A leucine on a helix, next to the open edge of a β-strand, is the landmark of this binding site on the N-terminal MTTase domain of mouse CDK5RAP1, a mitochondrial tRNA methylthiotransferase. Facing it is a 79-residue minibinder. All structures and effects here come from a computed model, so they are plausible but untested.

Target sequence: RKVYLETYGCQMNVNDTEIAWSILQKSGYLRTSNLQEADVILLVTCSIREKAEQTIWNRLHQLKVLKTKRPRSRVPLRIGILGCMAERLKGEILNREKMVDLLAGPDAYRDLPRLLAVVES

Starting binder: MSKLEKLIEELSEKNMSPYEMIKKIAEQARKEGYGPHIFIARKNEEIYLELVRRKPNEKPERLFYKYDKEERKFRYLPQ

A model of the two together, with the target as the first chain:
């Protein structure tokens, strides 16, 4: 499985991205810089302001095209949001954006490989 | 029965989407020391919720639920 990690905002989110990557790498994930190669796309963000939130909404709409164009011969594309924004927006994200498969806060990063396996099965 | 478990039962009696339930459950869970929360959806038909609470000098407590569409209720899954 290949993962694409996209970091928004401050240095704390850069650190979170590296923690999440380290955990996924240990479980056998490969990292890609090519969205078309990715099986999992993770947006890493911690936003408490609506303006930064709008950036994420806009990005999700762009990524939706990749899900709709996904060949049936490939595993389904999974899109997740990591960081404290996931905590703040909870059910609003899942209700509004059915294409989002996973929301995880920092305490759950160690569970990411297991949680992604649940989502993929 | 905890306030969280009472809430889950009360929500199952309402005409409420599982996503709206997650929002209310997460709000109550934060008051009880669970966080950060995790919400998992795998297709529109299967929805999971995991709550994590750190305890002093103990393993973190994890509660894992799956949404049961027939019962319209998040059911606890032992791990």
């Amino acid at each position: 499985r290949k993962v694409y990690l996209e970091t928004y905002g401050c240095q704390m989110n850069v650190n979170d991205t590296e923690i999440a990557w380290s955990i996924l790498q240990k479980s056998g994930y490969l990292r890609t810089s090519n969205l078309q190669e990715a099986d999992v796309i993770l947006l890493v963000t911690c936003s408490i302001r609506e303006k930064a939130e709008q950036t994420i909404w806009n990005r999700l709409h762009q990524l939706k095209v990749l899900k709709t164009k996904r060949p049936r011969s490939r595993v389904p594309l999974r899109i997740g949001i990591l960081g404290c924004m996931a905590e703040r927006l909870k059910g609003e994200i899942l209700n509004r954006e059915k294409m989002v498969d996973l929301l995880a806060g920092p305490d759950a990063y160690r569970d990411l490989p297991r949680l992604l396996a649940v989502v993929e099965s | 029965m905890s306030k969280l478990e009472k809430l889950i039962e009360e929500l199952s009696e309402k005409n409420m989407s599982p996503y709206e339930m997650i929002k209310k459950i997460a709000e109550q869970a934060r008051k009880e020391g669970y966080g950060p929360h995790i919400f998992i959806a795998r297709k529109n038909e299967e929805i999971y919720l995991e709550l994590v609470r750190r305890k002093p000098n103990e393993k973190p407590e994890r509660l894992f639920y799956k949404y049961d569409k027939e019962e319209r209720k998040f059911r606890y899954l032992p791990q």

That leucine is the target's L94, and binder Y19 rests against it. The binder's first strand pairs with the target's at L103, while its other strands face charged residues. Every residue below numbered above 79 belongs to the target. Each candidate makes one change to the current lead, initially the starting binder.

What does S17Y do in a binder loop?

Prediction: The candidate is expected to be a weaker binder. S17 makes no steady target contact, and the tyrosine variant cannot be placed reliably, so the contacts offer no explanation.

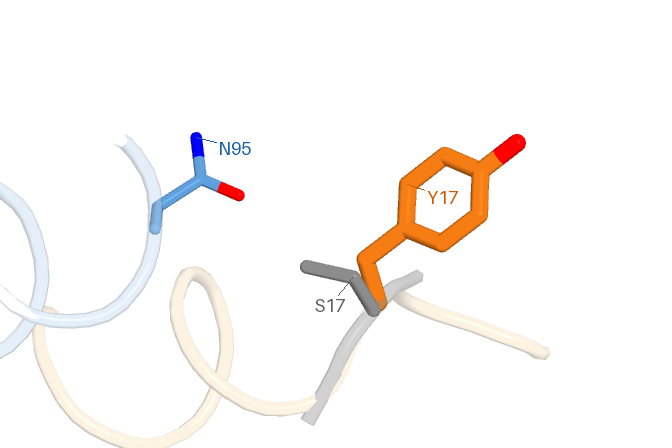
S17Y overlaid on the earlier pose near target N95, with the old side chain gray, the new one orange and the target blue. Here and below, any dashes link polar atoms that lie close in one sampled model; the text counts only contacts that most of the models share.

How does Q79Y fare at the binder's C-terminus?

Prediction: Modelled affinity holds about level. Glutamine grazes target R114, whereas tyrosine lies against it. The pose also shifts and a backbone hydrogen bond to G105 disappears, possibly offsetting the gain.

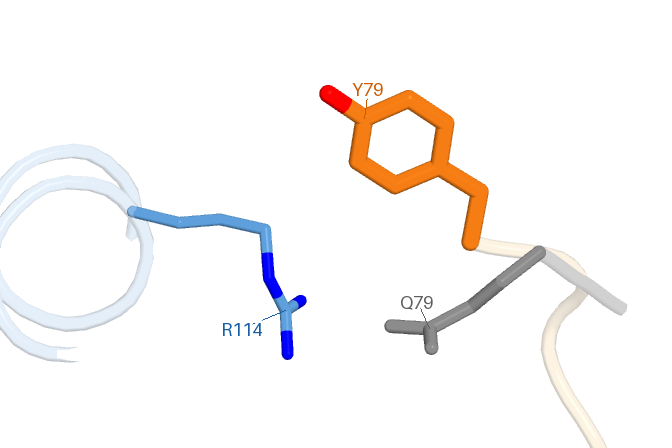
Q79Y beside target R114.

What about Y19L in the second helix?

Prediction: Computed affinity falls. Tyrosine sits against target L94 and N95, and with leucine the model finds no dependable pose. Hydrophobicity alone may not replace the broad ring.

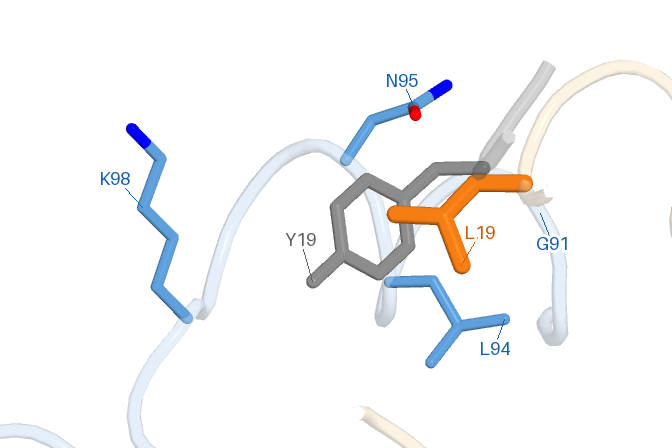
Y19L with target G91, L94, N95 and K98.

Further along that helix, what comes of A26L?

Prediction: Expected binding is about the same. Both side chains touch target K90, so the extra bulk finds no new partner, while contacts elsewhere are both gained and lost.

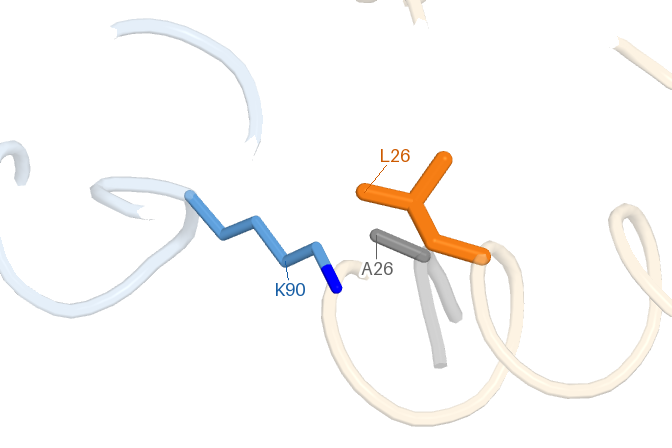
A26L beside target K90.

What happens when K23D reverses a charge on the same helix?

Prediction: Predicted affinity rises, and this becomes the current lead. Lysine only brushes target K90, whereas aspartate hydrogen-bonds to the backbone of G91. Removing a positive charge near K90 probably helps too. Strand contacts also rearrange, with binder I38 gaining a backbone hydrogen bond to G105.

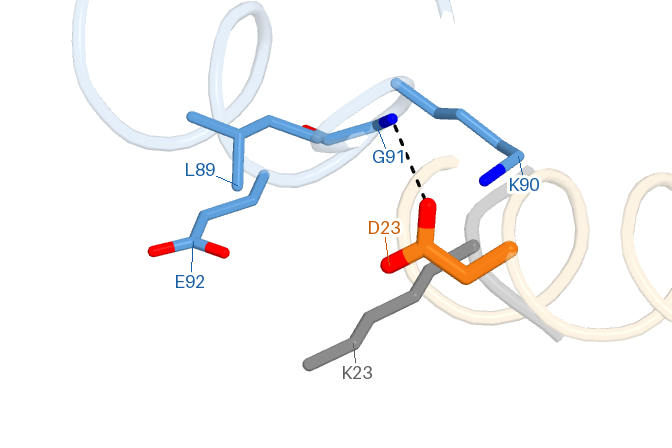
K23D with target L89, K90, G91 and E92.

How does H37G play out just before the first strand?

Prediction: A stronger binder is expected, and the change is kept. In the current lead, histidine only skims target E87, K90 and D107, and glycine's contacts are similarly faint. With no side chain and more backbone freedom, glycine may let the loop settle against the target.

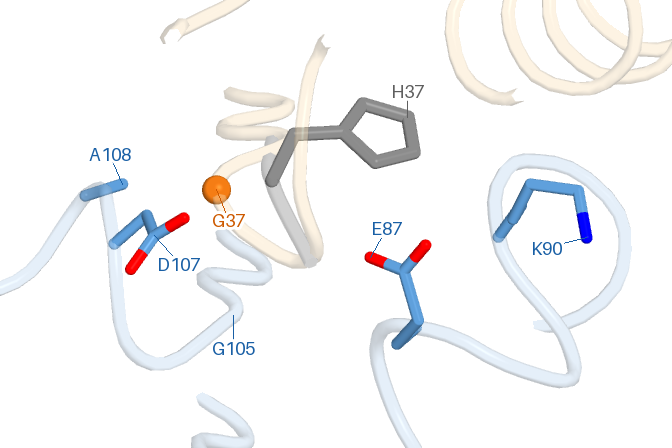
H37G with target E87, K90, G105, D107 and A108.

What follows from R54E, a charge reversal in a loop?

Prediction: Computed affinity hardly moves. A salt bridge to target D107 gives way to two neighbouring negative charges. That looks costly, and the contacts do not explain why it is tolerated.

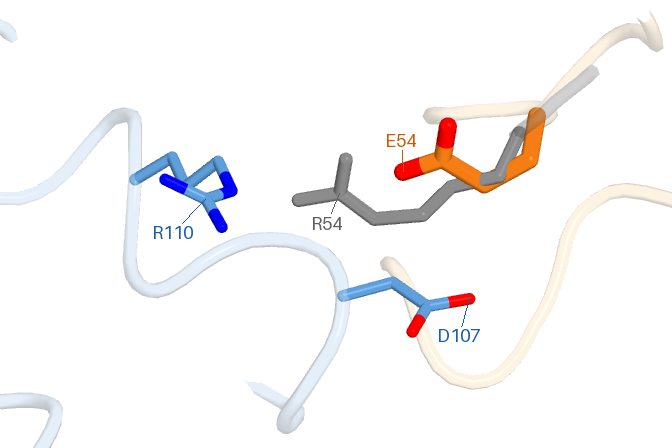
R54E with target D107 and R110.

What does F39A do in the first strand?

Prediction: Modelled affinity rises, and F39A joins the current lead. Phenylalanine by now lies against target L102, A104 and L115, while alanine touches only A104. Fewer contacts can mean a better fit: the ring may crowd the space where the two strands meet.

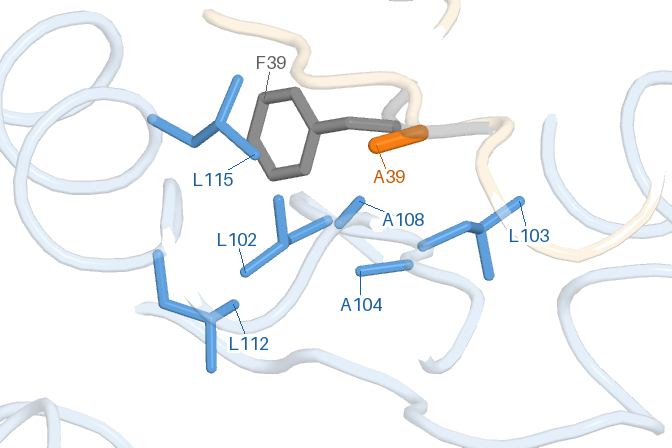
F39A with target residues including L102, A104 and L115.

Back on the second helix, how does Y19N fare?

Prediction: This is expected to be a weaker binder. Asparagine keeps target L94 and N95 and adds a hydrogen bond to N95, but loses tyrosine's contact with G91. The new bond apparently cannot repay the lost ring surface.

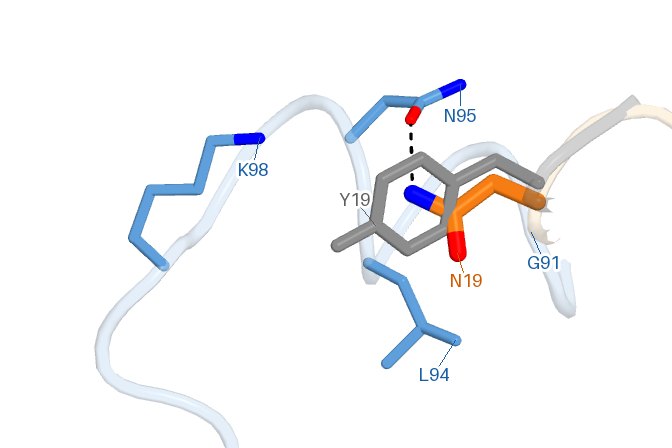
Y19N with target G91, L94, N95 and K98.

What is the effect of E50T in the second strand?

Prediction: Expected affinity stays level. Glutamate forms a salt bridge with target R114 but sits near the negative D111. Threonine gives up the bridge and hydrogen-bonds to D111, which loses its own bridge to binder R62. These effects may cancel.

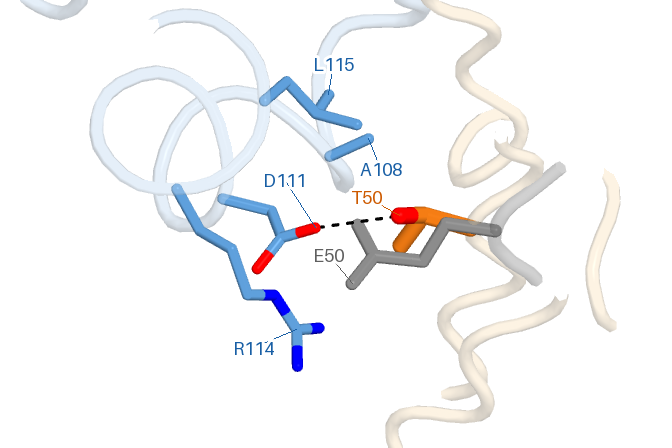
E50T with target A108, D111, R114 and L115.

What if Y19R puts a charge on the second helix?

Prediction: Predicted affinity falls. Arginine keeps target G91 and N95 and reaches E92, but loses L94, as does binder I40. A flexible, charged side chain probably covers that leucine less well than a ring.

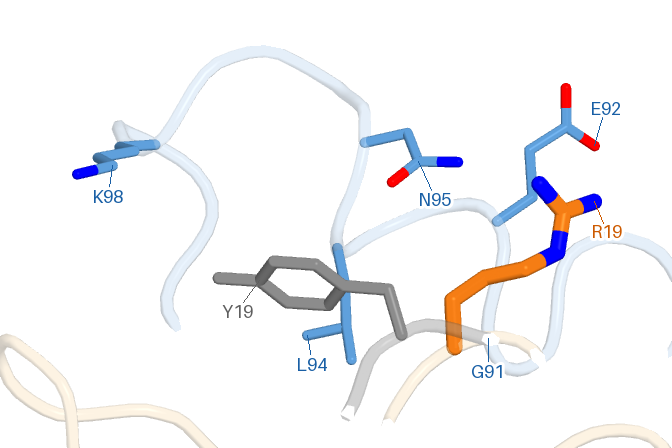
Y19R with target G91, E92, L94, N95 and K98.

How does the shorter acid of E50D do?

Prediction: Little changes in modelled affinity. Aspartate remains near target D111 and loses the R114 salt bridge. New contacts from binder A41 to L115, and from F64 to R114 and L115, may compensate.

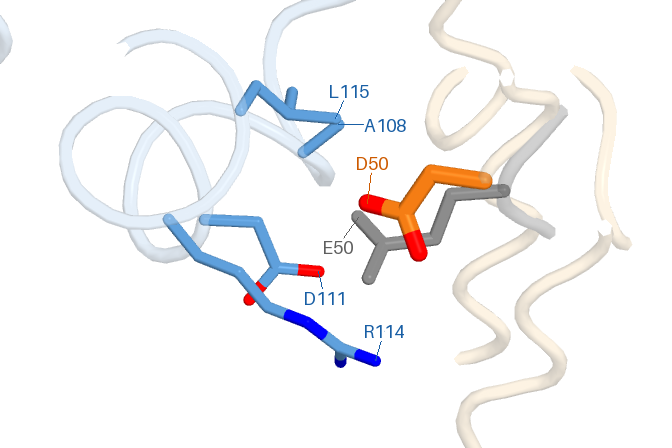
E50D with target A108, D111, R114 and L115.

And the neutral amide of E50Q?

Prediction: The candidate is expected to bind about as well as the current lead. Glutamine still touches target D111 and replaces the R114 salt bridge with a hydrogen bond, plausibly shedding attraction and repulsion together.

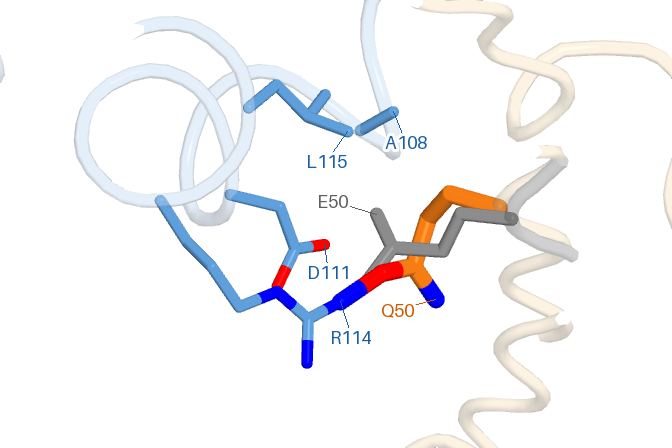
E50Q with target A108, D111, R114 and L115.

In the third strand, what does R62L do?

Prediction: Computed affinity is essentially unchanged. Arginine's salt bridge to target D111 goes, and leucine scarcely reaches the target. Binder F64 and Q79 pick up contacts with R114, perhaps making up the difference.

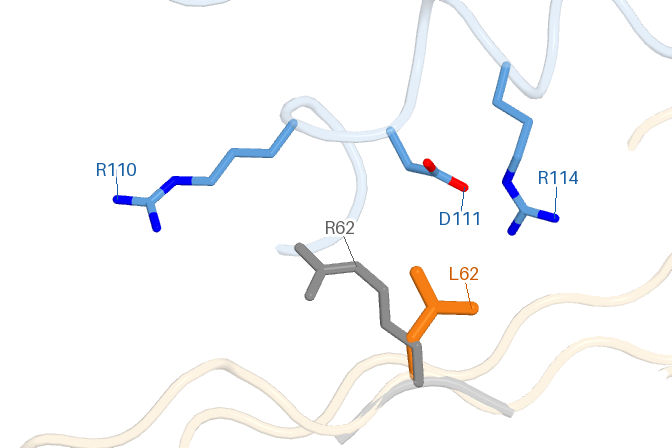
R62L with target R110, D111 and R114.

What about P36R, in the loop before the first strand?

Prediction: Predicted affinity holds steady. Arginine keeps proline's backbone hydrogen bond with target D107, adds a salt bridge to it and touches P106. Surface charge pairs compete with water, which may be why this one earns so little.

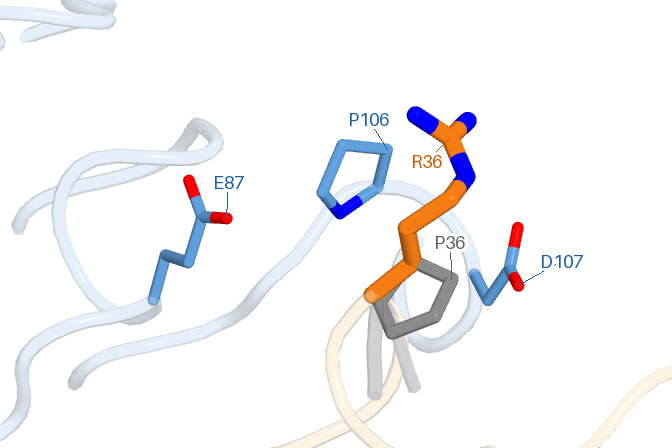
P36R with target E87, P106 and D107.

How does A39M fare in the first strand?

Prediction: Modelled affinity falls sharply. Alanine touches only target A104, while methionine also reaches A108, D111 and L115. Together with the phenylalanine result, this suggests there is too little room for a large side chain.

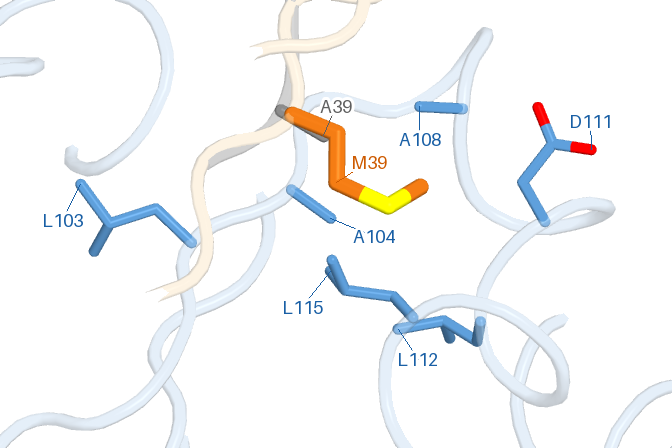
A39M with target residues including A104, A108, D111 and L115.

What does G37N do in the preceding loop?

Prediction: A far weaker binder is expected. Asparagine presses on target D107, which glycine only brushes, and binder P36 loses both its packing and its backbone hydrogen bond there. Like histidine, asparagine may keep the loop from lying close.

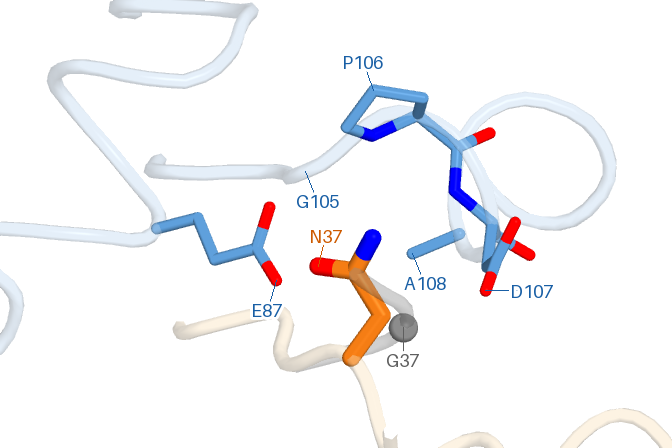
G37N with target E87, G105, P106, D107 and A108.

What comes of swapping one positive residue for another with R54K?

Prediction: Expected affinity is much the same. Lysine reproduces arginine's packing and salt bridge with target D107. Since glutamate is tolerated too, charge here seems to matter little.

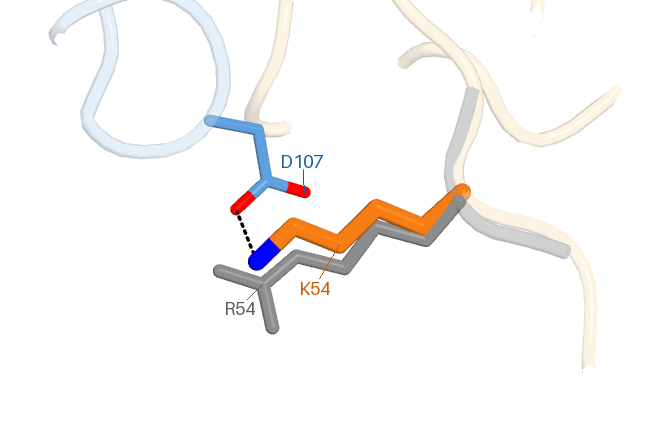
R54K beside target D107.

The best design is K23D+H37G+F39A. It is expected to be a far stronger binder than the start, and its interface is modelled with confidence.

Final binder: MSKLEKLIEELSEKNMSPYEMIDKIAEQARKEGYGPGIAIARKNEEIYLELVRRKPNEKPERLFYKYDKEERKFRYLPQ

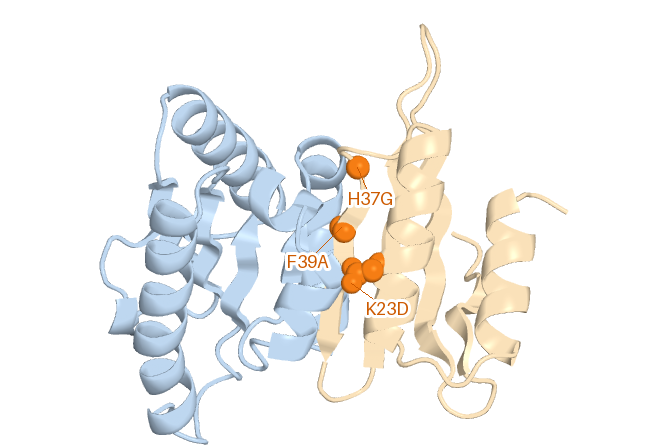
The final complex, with the target pale blue, the binder pale orange and the positions changed in K23D+H37G+F39A as orange spheres.

The predictions favor a binder whose backbone can lie close along this target's strand edge and the adjoining loops. Binder P36, I38, I40 and R42 make backbone hydrogen bonds with target D107, G105, L103 and D101, respectively. Within that stretch, glycine is favored at 37 and alanine at 39. On the binder's second helix, the model prefers tyrosine at 19, spanning target G91, L94 and N95, and aspartate at 23, bonding to the G91 backbone.

Binder positions 50, 54 and 62 tolerate losing their salt bridges, and larger side chains at 26, 36 and 79 bring no clear predicted gain. The predictions argue against tyrosine at 17, against replacing Y19 with leucine, asparagine or arginine, and most of all against added bulk at 37 or 39.